# Supplementary Note: A Nanobody Interface on Acyl-CoA Thioesterase 13

## The starting design and how it sits

The target was acyl-coenzyme A thioesterase 13 from Thoracicalcarea, possibly a single domain of it. Enzymes of this family cleave the thioester bond of acyl-CoA molecules. The binder was a nanobody, and both chains are numbered sequentially from their first residue, not by an antibody scheme.

Target sequence: MLSIFGRLSLMAMRPSTIATRLYSGHDQHVFSMVQQILKTATTTTGFDRMASNMEVVSVEPGKVRVQFKVEEEHLNGHGTLHGGYTSFLTDLISTLALMTTGNGNPGVSTDLSVAYMRSAKLNEIITIDADTLKTGKLLTFSTVDFRNEAGKLIAQGKHTKFVGGGASS

Starting nanobody: QVQLQESGGGLVQAGGSLRLSCAASGSTLSDYSLGWYRQAPGKLRELVAAIGVNGIAFYADSVKGRFTISRDNAKNTVYLQMNSLKAEDTAVYYCNALRFSSGEYEFYWGQGTQVTVSS

Folding the sequences together gives this model.
Amino acid sequence: MLSIFGRLSLMAMRPSTIATRLYSGHDQHVFSMVQQILKTATTTTGFDRMASNMEVVSVEPGKVRVQFKVEEEHLNGHGTLHGGYTSFLTDLISTLALMTTGNGNPGVSTDLSVAYMRSAKLNEIITIDADTLKTGKLLTFSTVDFRNEAGKLIAQGKHTKFVGGGASS
Amino acid sequence: QVQLQESGGGLVQAGGSLRLSCAASGSTLSDYSLGWYRQAPGKLRELVAAIGVNGIAFYADSVKGRFTISRDNAKNTVYLQMNSLKAEDTAVYYCNALRFSSGEYEFYWGQGTQVTVSS
Repeated sequence: MLSIFGRLSLMAMRPSTIATRLYSGHDQHVFSMVQQILKTATTTTGFDRMASNMEVVSVEPGKVRVQFKVEEEHLNGHGTLHGGYTSFLTDLISTLALMTTGNGNPGVSTDLSVAYMRSAKLNEIITIDADTLKTGKLLTFSTVDFRNEAGKLIAQGKHTKFVGGGASS
Repeated sequence: QVQLQESGGGLVQAGGSLRLSCAASGSTLSDYSLGWYRQAPGKLRELVAAIGVNGIAFYADSVKGRFTISRDNAKNTVYLQMNSLKAEDTAVYYCNALRFSSGEYEFYWGQGTQVTVSS
């Protein structure tokens, strides 16, 4: 079985901008796959459309970086980034990162938590880094870091998924 | 296995239109998300448009309002209607098909078709 996920080259990235990566042919394949999964999952009439402005920045085995601009639809009643949306993104983006490992099994969530550290406001650009920390036989463990343009951590998510059953219906 | 074949590329004047087709064989496309990508010389391959199983389309900002992706599951074909073409649209265009089945993702590419927009 050929691995879909080859080695990735990470080029230097400018602060507060979306950086374009130079990928090999195989790495372009994985990047394109992740990008299409994200765009089609969020191009919908349902709740997931809230992340339709999300852009994939880079992909490495077990790791995905995305960015989005905070828009009015992402705000809570106090005018800051909604904590519930941050929880949703923890689930979504860590799942994308997990799909870059092994056979792409998205698993089933068993635990999701978010620590909120700083607020984010309208028009801020948020960088999200999901990292698959451990892939065990039955469980996977991930972190999802949310950073503002100054590089400060605004939230950190943790996500545990069950992958041992394998099948999806 | 899915095999994808693009057609409809060619030379067209700026401001003109082309319709690309991508026909599939080996499996039906009805449970695939479908995409069109393009690659210009010296540039990375970029997603132009995608259409989910739900029939809802995504477009890159550079082509919104000018390009339309559609699918015809009965004909096992995805289309890209390209209007108001610009020199910047010159590229090789690739279709693809993506689905999750039997515990893995399947992601297939066509061979590509050249689109050249002359001024």

Every structure and outcome below is a model's prediction, not a laboratory measurement. Whether any of these nanobodies truly binds is unknown.

In the starting pose, the nanobody lay across a target helix running from H29 to T40 and reached two loops, one around T43 and T44, the other from N103 to P106. Binder CDR3 supplied most of the contacts: L98, Y105 and F107 packed against the helix, F100 rested on target P106, and the backbone of G103 hydrogen-bonded to target N103. CDR2 residues I56 and F58 covered K39, T43 and T44. Binder S33, Y37 and N96 hydrogen-bonded to target Q36, while W109 hydrogen-bonded to H29.

Each candidate below was built on the parent, meaning the best design up to that point.

## The CDR3 tip and the helix face

The first candidate carried F100T + F107P, both in CDR3. In the parent, F100 packed on target P106, and F107 packed on H29, S32 and M33. Per the model, F100T + F107P probably lowered affinity for the target by a large margin, so the parent was kept. No reliable pose emerged, which leaves the new contacts unknown. A likely factor was the loss of two large aromatic side chains from a partly hydrophobic surface, though the pair cannot be separated.

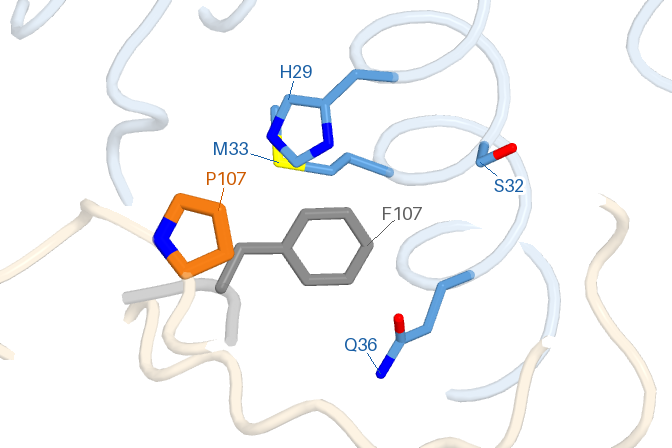
Close-up of F107P near target residues H29, S32, M33 and Q36, with the old side chain gray, the new one orange and the target's residues blue. Throughout, dashed lines are the polar contacts of just the one model drawn; the text goes by what most predictions agree on, which may be fewer bonds.

The next candidate carried S102D + E104G, also in CDR3. S102 had no lasting contact with the target, and E104 only grazed target N103. The S102D + E104G variant's predicted affinity for the target increased plainly, and both replacements were carried forward in a new parent. D102 still made no steady contact and G104 still only grazed N103. The pose shifted, and F100 no longer packed on P106. These contacts do not explain the gain, and neither replacement can be credited alone.

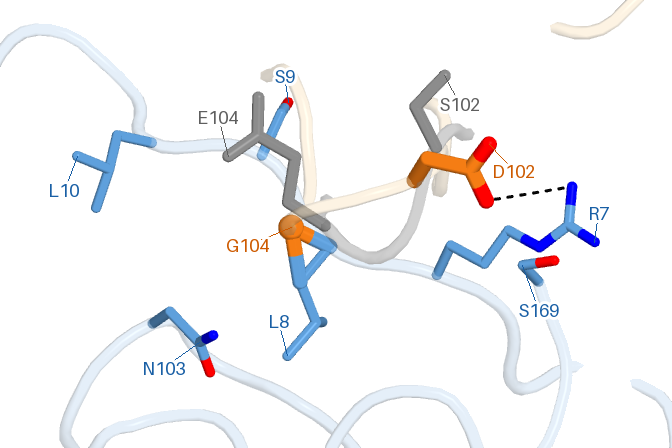
Close-up of S102D and E104G, with target residues including R7, L10, N103 and S169.

A further candidate carried G35L + Y105S. Binder G35, in CDR1, lightly touched target Q36, while Y105, in CDR3, packed on target M33 and G104. With G35L + Y105S in place, predicted binding fell sharply, and the parent stayed as it was. The model gave no trustworthy pose from which to read new contacts. Serine is much smaller than tyrosine and has no aromatic ring, so lost packing at M33 may have contributed, but the leucine could also have done harm.

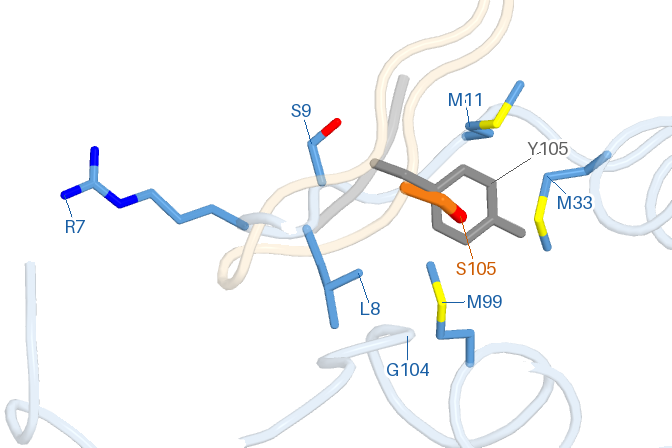
Close-up of Y105S, laid onto the parent's pose, near target residues M33, M99 and G104.

## The CDR2 patch over K39, T43 and T44

In CDR2, a candidate carried I56V + F58L. I56 packed on target T43 and T44, and F58 packed on K39 and T43. Per the model, I56V + F58L probably lowered affinity for the target by a large margin, and the parent was retained. The predicted complex was too uncertain to show what the new side chains touched. Both replacements removed bulk, and F58L also removed an aromatic ring, so poorer coverage of this patch is a plausible cause.

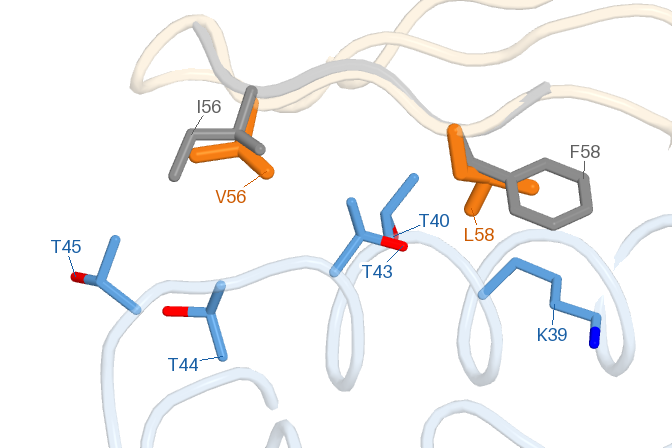
Close-up of I56V and F58L, laid onto the parent's pose, near target residues K39, T40, T43, T44 and T45.

Another candidate paired L34S, in CDR1, with F58Y, in CDR2. L34 lightly touched target Q36, and F58 packed on K39 and T43. The L34S + F58Y variant's predicted affinity for the target increased plainly, so both replacements entered the parent. S34 and Y58 touched the same target residues as before. Elsewhere the pose shifted: L44 now packed on target T20, and the N54 side chain hydrogen-bonded to the backbone of T43. Tyrosine keeps an aromatic ring while adding a polar hydroxyl, which may suit this mixed patch, but L34S could equally have contributed.

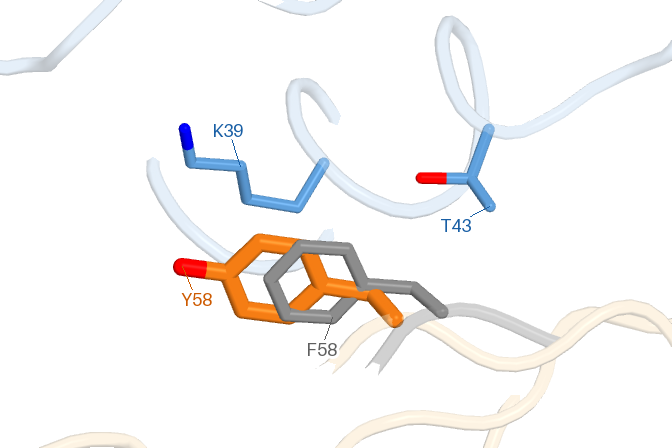
Close-up of F58Y near target residues K39 and T43.

The following candidate carried I56K alone. In the parent, I56 packed on target T43 and T44. With I56K in place, predicted binding stayed about level, and the parent was left unchanged. K56 still packed on T43 but no longer on T44. Two neighboring contacts also disappeared, L44 with T20 and Y58 with T43. Lysine's long hydrocarbon chain could still cover a threonine, which may help explain why the predicted cost was small.

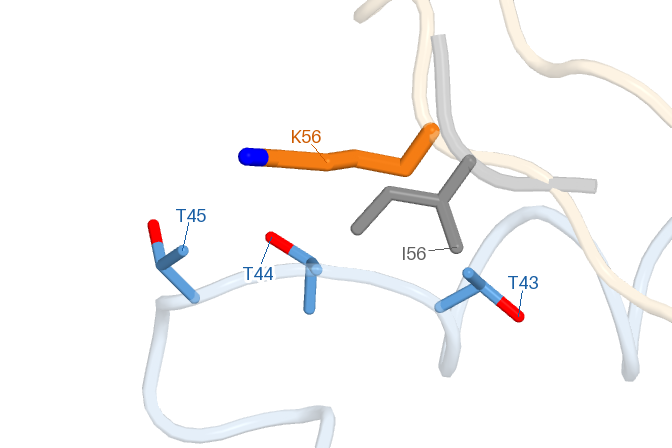
Close-up of I56K near target residues T43, T44 and T45.

## The CDR1 serine facing Q36

One candidate joined S33F, in CDR1, with F107G, in CDR3. S33 hydrogen-bonded to target Q36, and F107 packed on H29, S32 and M33. Per the model, S33F + F107G probably lowered affinity for the target greatly, and the parent remained in place. No dependable pose was available for comparison. Phenylalanine's side chain cannot form serine's hydrogen bond, and glycine offers no side chain for packing, so either change could have been harmful.

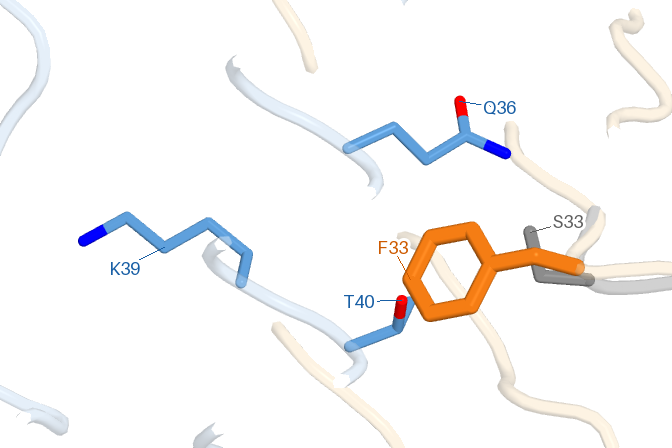
Close-up of S33F, laid onto the parent's pose, near target residues Q36, K39 and T40.

The next candidate combined S33L with Y58W. S33 again supplied its hydrogen bond to target Q36, while Y58 packed on K39 and T43. The S33L + Y58W variant's predicted affinity for the target decreased by a large margin, and neither replacement was kept. L33 packed on target I37 instead of hydrogen-bonding to Q36, while W58 still packed on K39 and T43. The pose shifted, losing the contacts of L44 with T20, N54 with the T43 backbone, and I56 with T44. Trading a polar side chain for a hydrophobic one beside Q36 may have been costly, although Y58W was not tested separately.

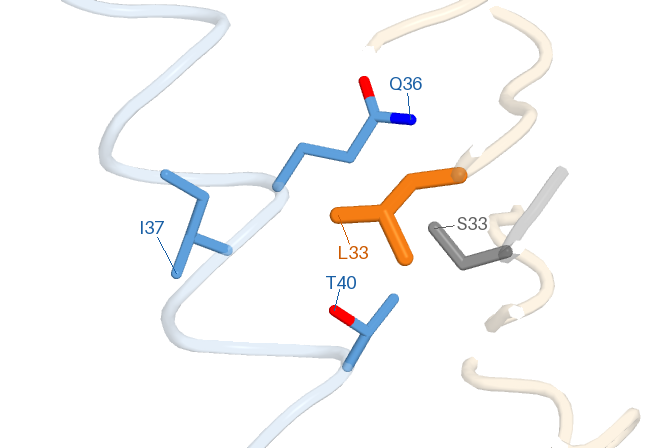
Close-up of S33L near target residues Q36, I37 and T40.

## CDR3 between M33 and the N103 loop

A single replacement, Y105H, came next. Y105 packed on target M33 and G104. With Y105H in place, predicted binding fell plainly, and the parent was retained. H105 kept M33 but lost G104. L44 also lost T20, N54 lost its hydrogen bond to the T43 backbone, and I56 lost T44. Histidine's ring is smaller and more polar than tyrosine's, which probably made it a poorer partner for this surface.

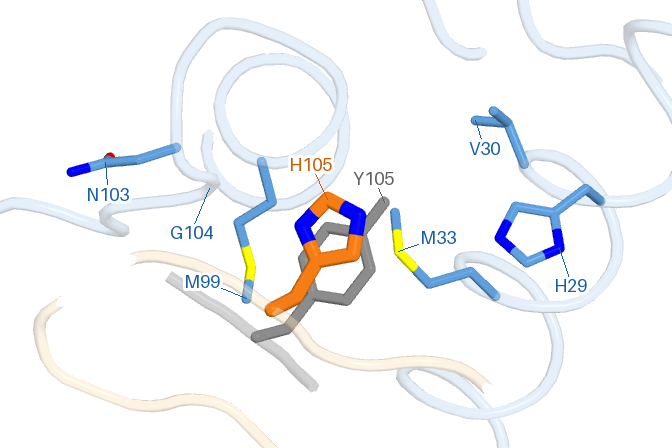
Close-up of Y105H near target residues M33, M99, N103 and G104.

At the neighboring loop contact, a candidate carried G103Y. Binder G103 hydrogen-bonded through its backbone to target N103. Per the model, G103Y probably did not alter affinity for the target appreciably, and the parent did not change. Y103 kept the backbone hydrogen bond and added packing on target G166, while L44 lost T20. Because the original bond came from the backbone, it could survive a change of side chain.

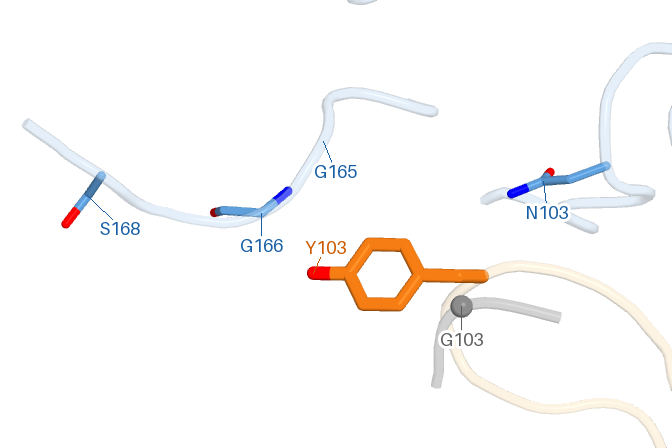
Close-up of G103Y near target residues N103, G165, G166 and S168.

The same position was replaced in I51L + G103P. I51, in CDR2, lightly touched target T40, and G103 made its backbone hydrogen bond to N103. The I51L + G103P variant's predicted affinity for the target was roughly maintained, and the parent stood. L51 still grazed T40. P103 packed on N103 but lost the hydrogen bond, while L44 lost T20 and L98 lost Q36. The new packing may have offset part of these losses, but the paired test leaves this uncertain.

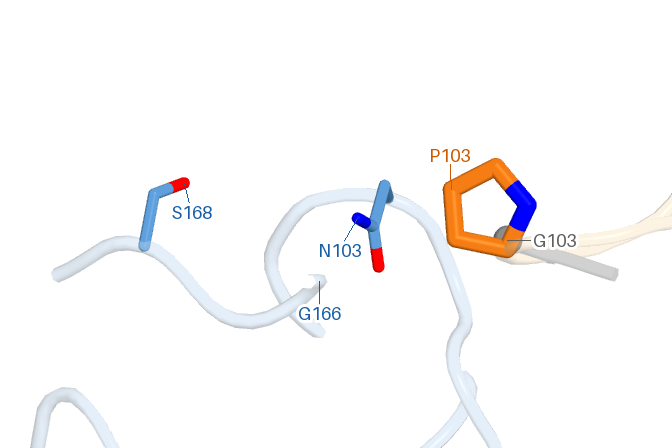
Close-up of G103P near target residues N103, G166 and S168.

Nearby, a candidate carried F100V. In this parent, F100 packed on target M99. With F100V in place, predicted binding rose plainly, and V100 was carried forward in a new parent. V100 packed on both I37 and M99, and Y105 gained packing on M99. Valine is smaller than phenylalanine but still hydrophobic, so it may have fitted this nonpolar surface better.

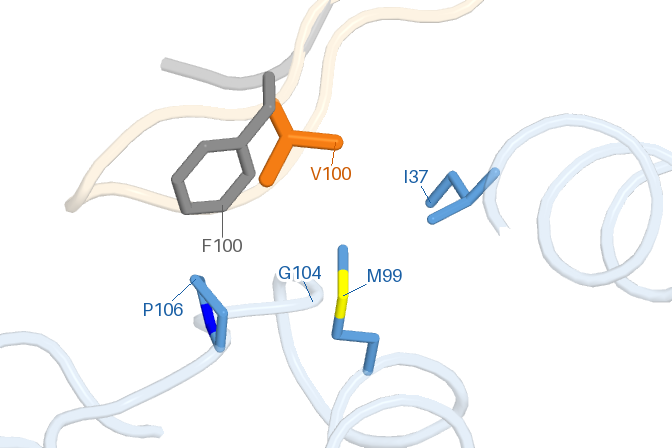
Close-up of F100V near target residues I37, M99, G104 and P106.

A candidate then joined G52L, in CDR2, with F107S, in CDR3. G52 lightly touched target T40, and F107 packed on H29, S32 and M33. Per the model, G52L + F107S probably lowered affinity for the target by a large margin, and the parent was kept. The resulting pose was too unsure to supply new contacts. Serine is too small to replace phenylalanine's packing, a likely part of the problem, but added bulk at position 52 could also have mattered.

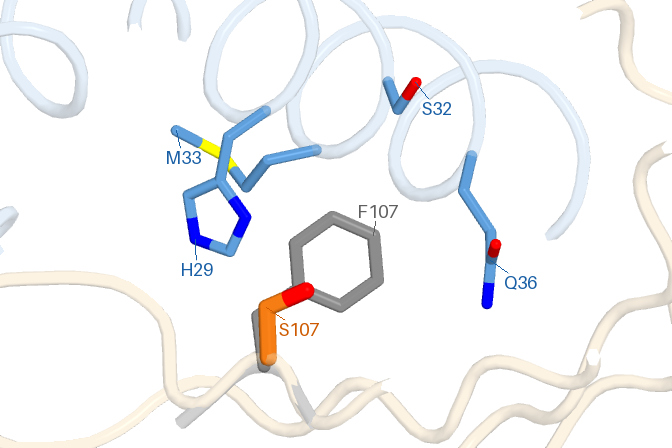
Close-up of F107S, laid onto the parent's pose, near target residues H29, S32, M33 and Q36.

Another candidate carried L98G. L98 packed on target M33, Q36 and I37. The L98G variant's predicted affinity for the target decreased plainly, and L98 was retained. G98 only grazed Q36. V100 exchanged I37 and M99 for P106, while Y105 gained packing on I37 and a backbone-to-backbone hydrogen bond with N103. Those gains apparently did not make up for leucine's lost hydrophobic side chain.

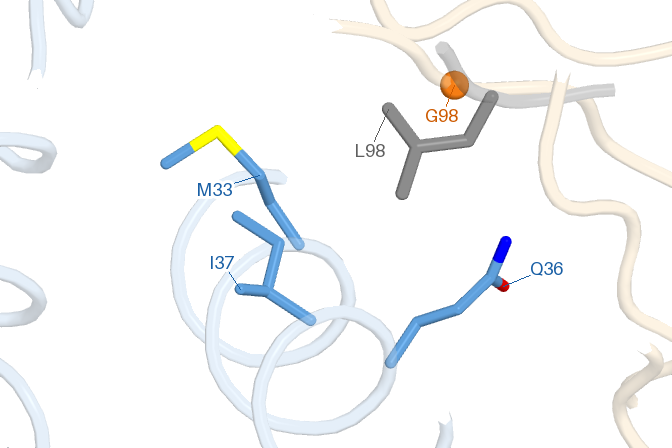
Close-up of L98G near target residues M33, Q36 and I37.

The next candidate carried G104N + Y105F. Binder G104 lightly touched target N103, G104, N105 and P106, and binder Y105 packed on target M33, M99 and G104. With G104N + Y105F in place, predicted binding fell sharply, and the parent was unchanged. N104 had no steady target contact, and F105 kept M33 and G104 but lost M99. Asparagine's extra bulk may have disturbed the close approach to the loop, though the loss of tyrosine's hydroxyl could also have played a part.

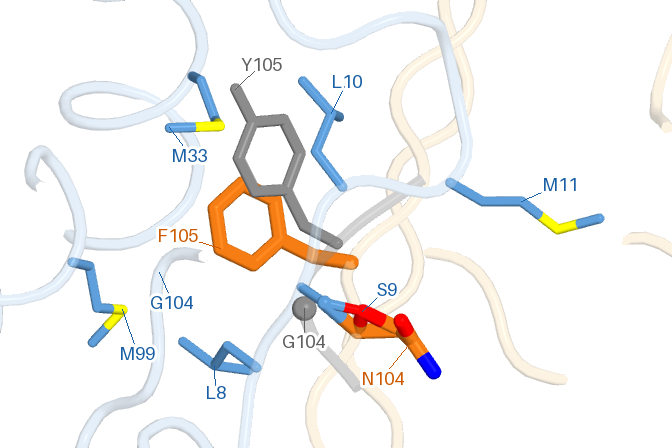
Close-up of G104N and Y105F, with the old binder laid onto the new pose, near target residues M33, M99 and G104.

## The final design

The best design carried L34S, F58Y, F100V, S102D and E104G. It was predicted to bind far better than the starting nanobody, with a confidently modeled interface.

Final nanobody: QVQLQESGGGLVQAGGSLRLSCAASGSTLSDYSSGWYRQAPGKLRELVAAIGVNGIAYYADSVKGRFTISRDNAKNTVYLQMNSLKAEDTAVYYCNALRVSDGGYEFYWGQGTQVTVSS

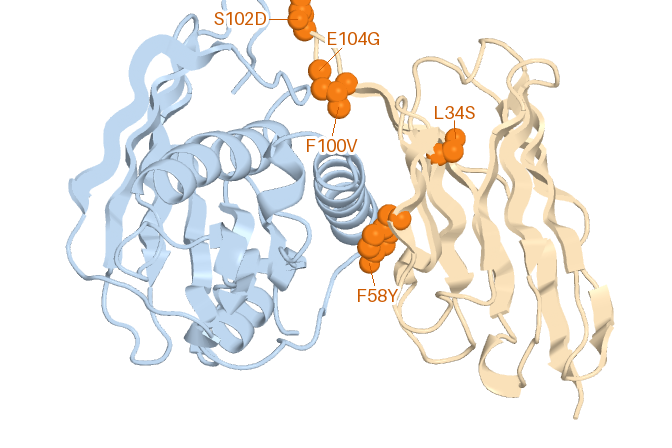
The whole final complex, with the target pale blue, the binder pale orange and the side chains that differ from the start shown as orange spheres.

## What this target wants from a binder

The predictions favor a hydrophobic CDR3 surface against the target helix. Leucine at 98 has direct support, since glycine alone weakened predicted binding. Valine at 100 was favored over phenylalanine. Tyrosine is the best-supported choice at 105: histidine alone was worse, while serine and phenylalanine fared poorly only in paired tests. Phenylalanine at 107 also looks important, as proline, glycine and serine all accompanied large predicted losses, but each came with another replacement.

Near Q36, the predictions favor a small polar serine at 33 and caution against phenylalanine or leucine, again with the doubt of paired tests. Over K39 and T43, they favor an aromatic residue at 58, with tyrosine present in the best design. Position 56 appears more tolerant, since lysine performed about as well as isoleucine.

At the N103 loop, position 103 accepted tyrosine alone, and proline alongside I51L, without a clear predicted change. Glycine at 104 seems a sensible choice, but its benefit was never isolated. Y37, L47, N54, N96 and W109 also contact the target in the final model. They were never replaced, so keeping them is a cautious choice, not a tested rule.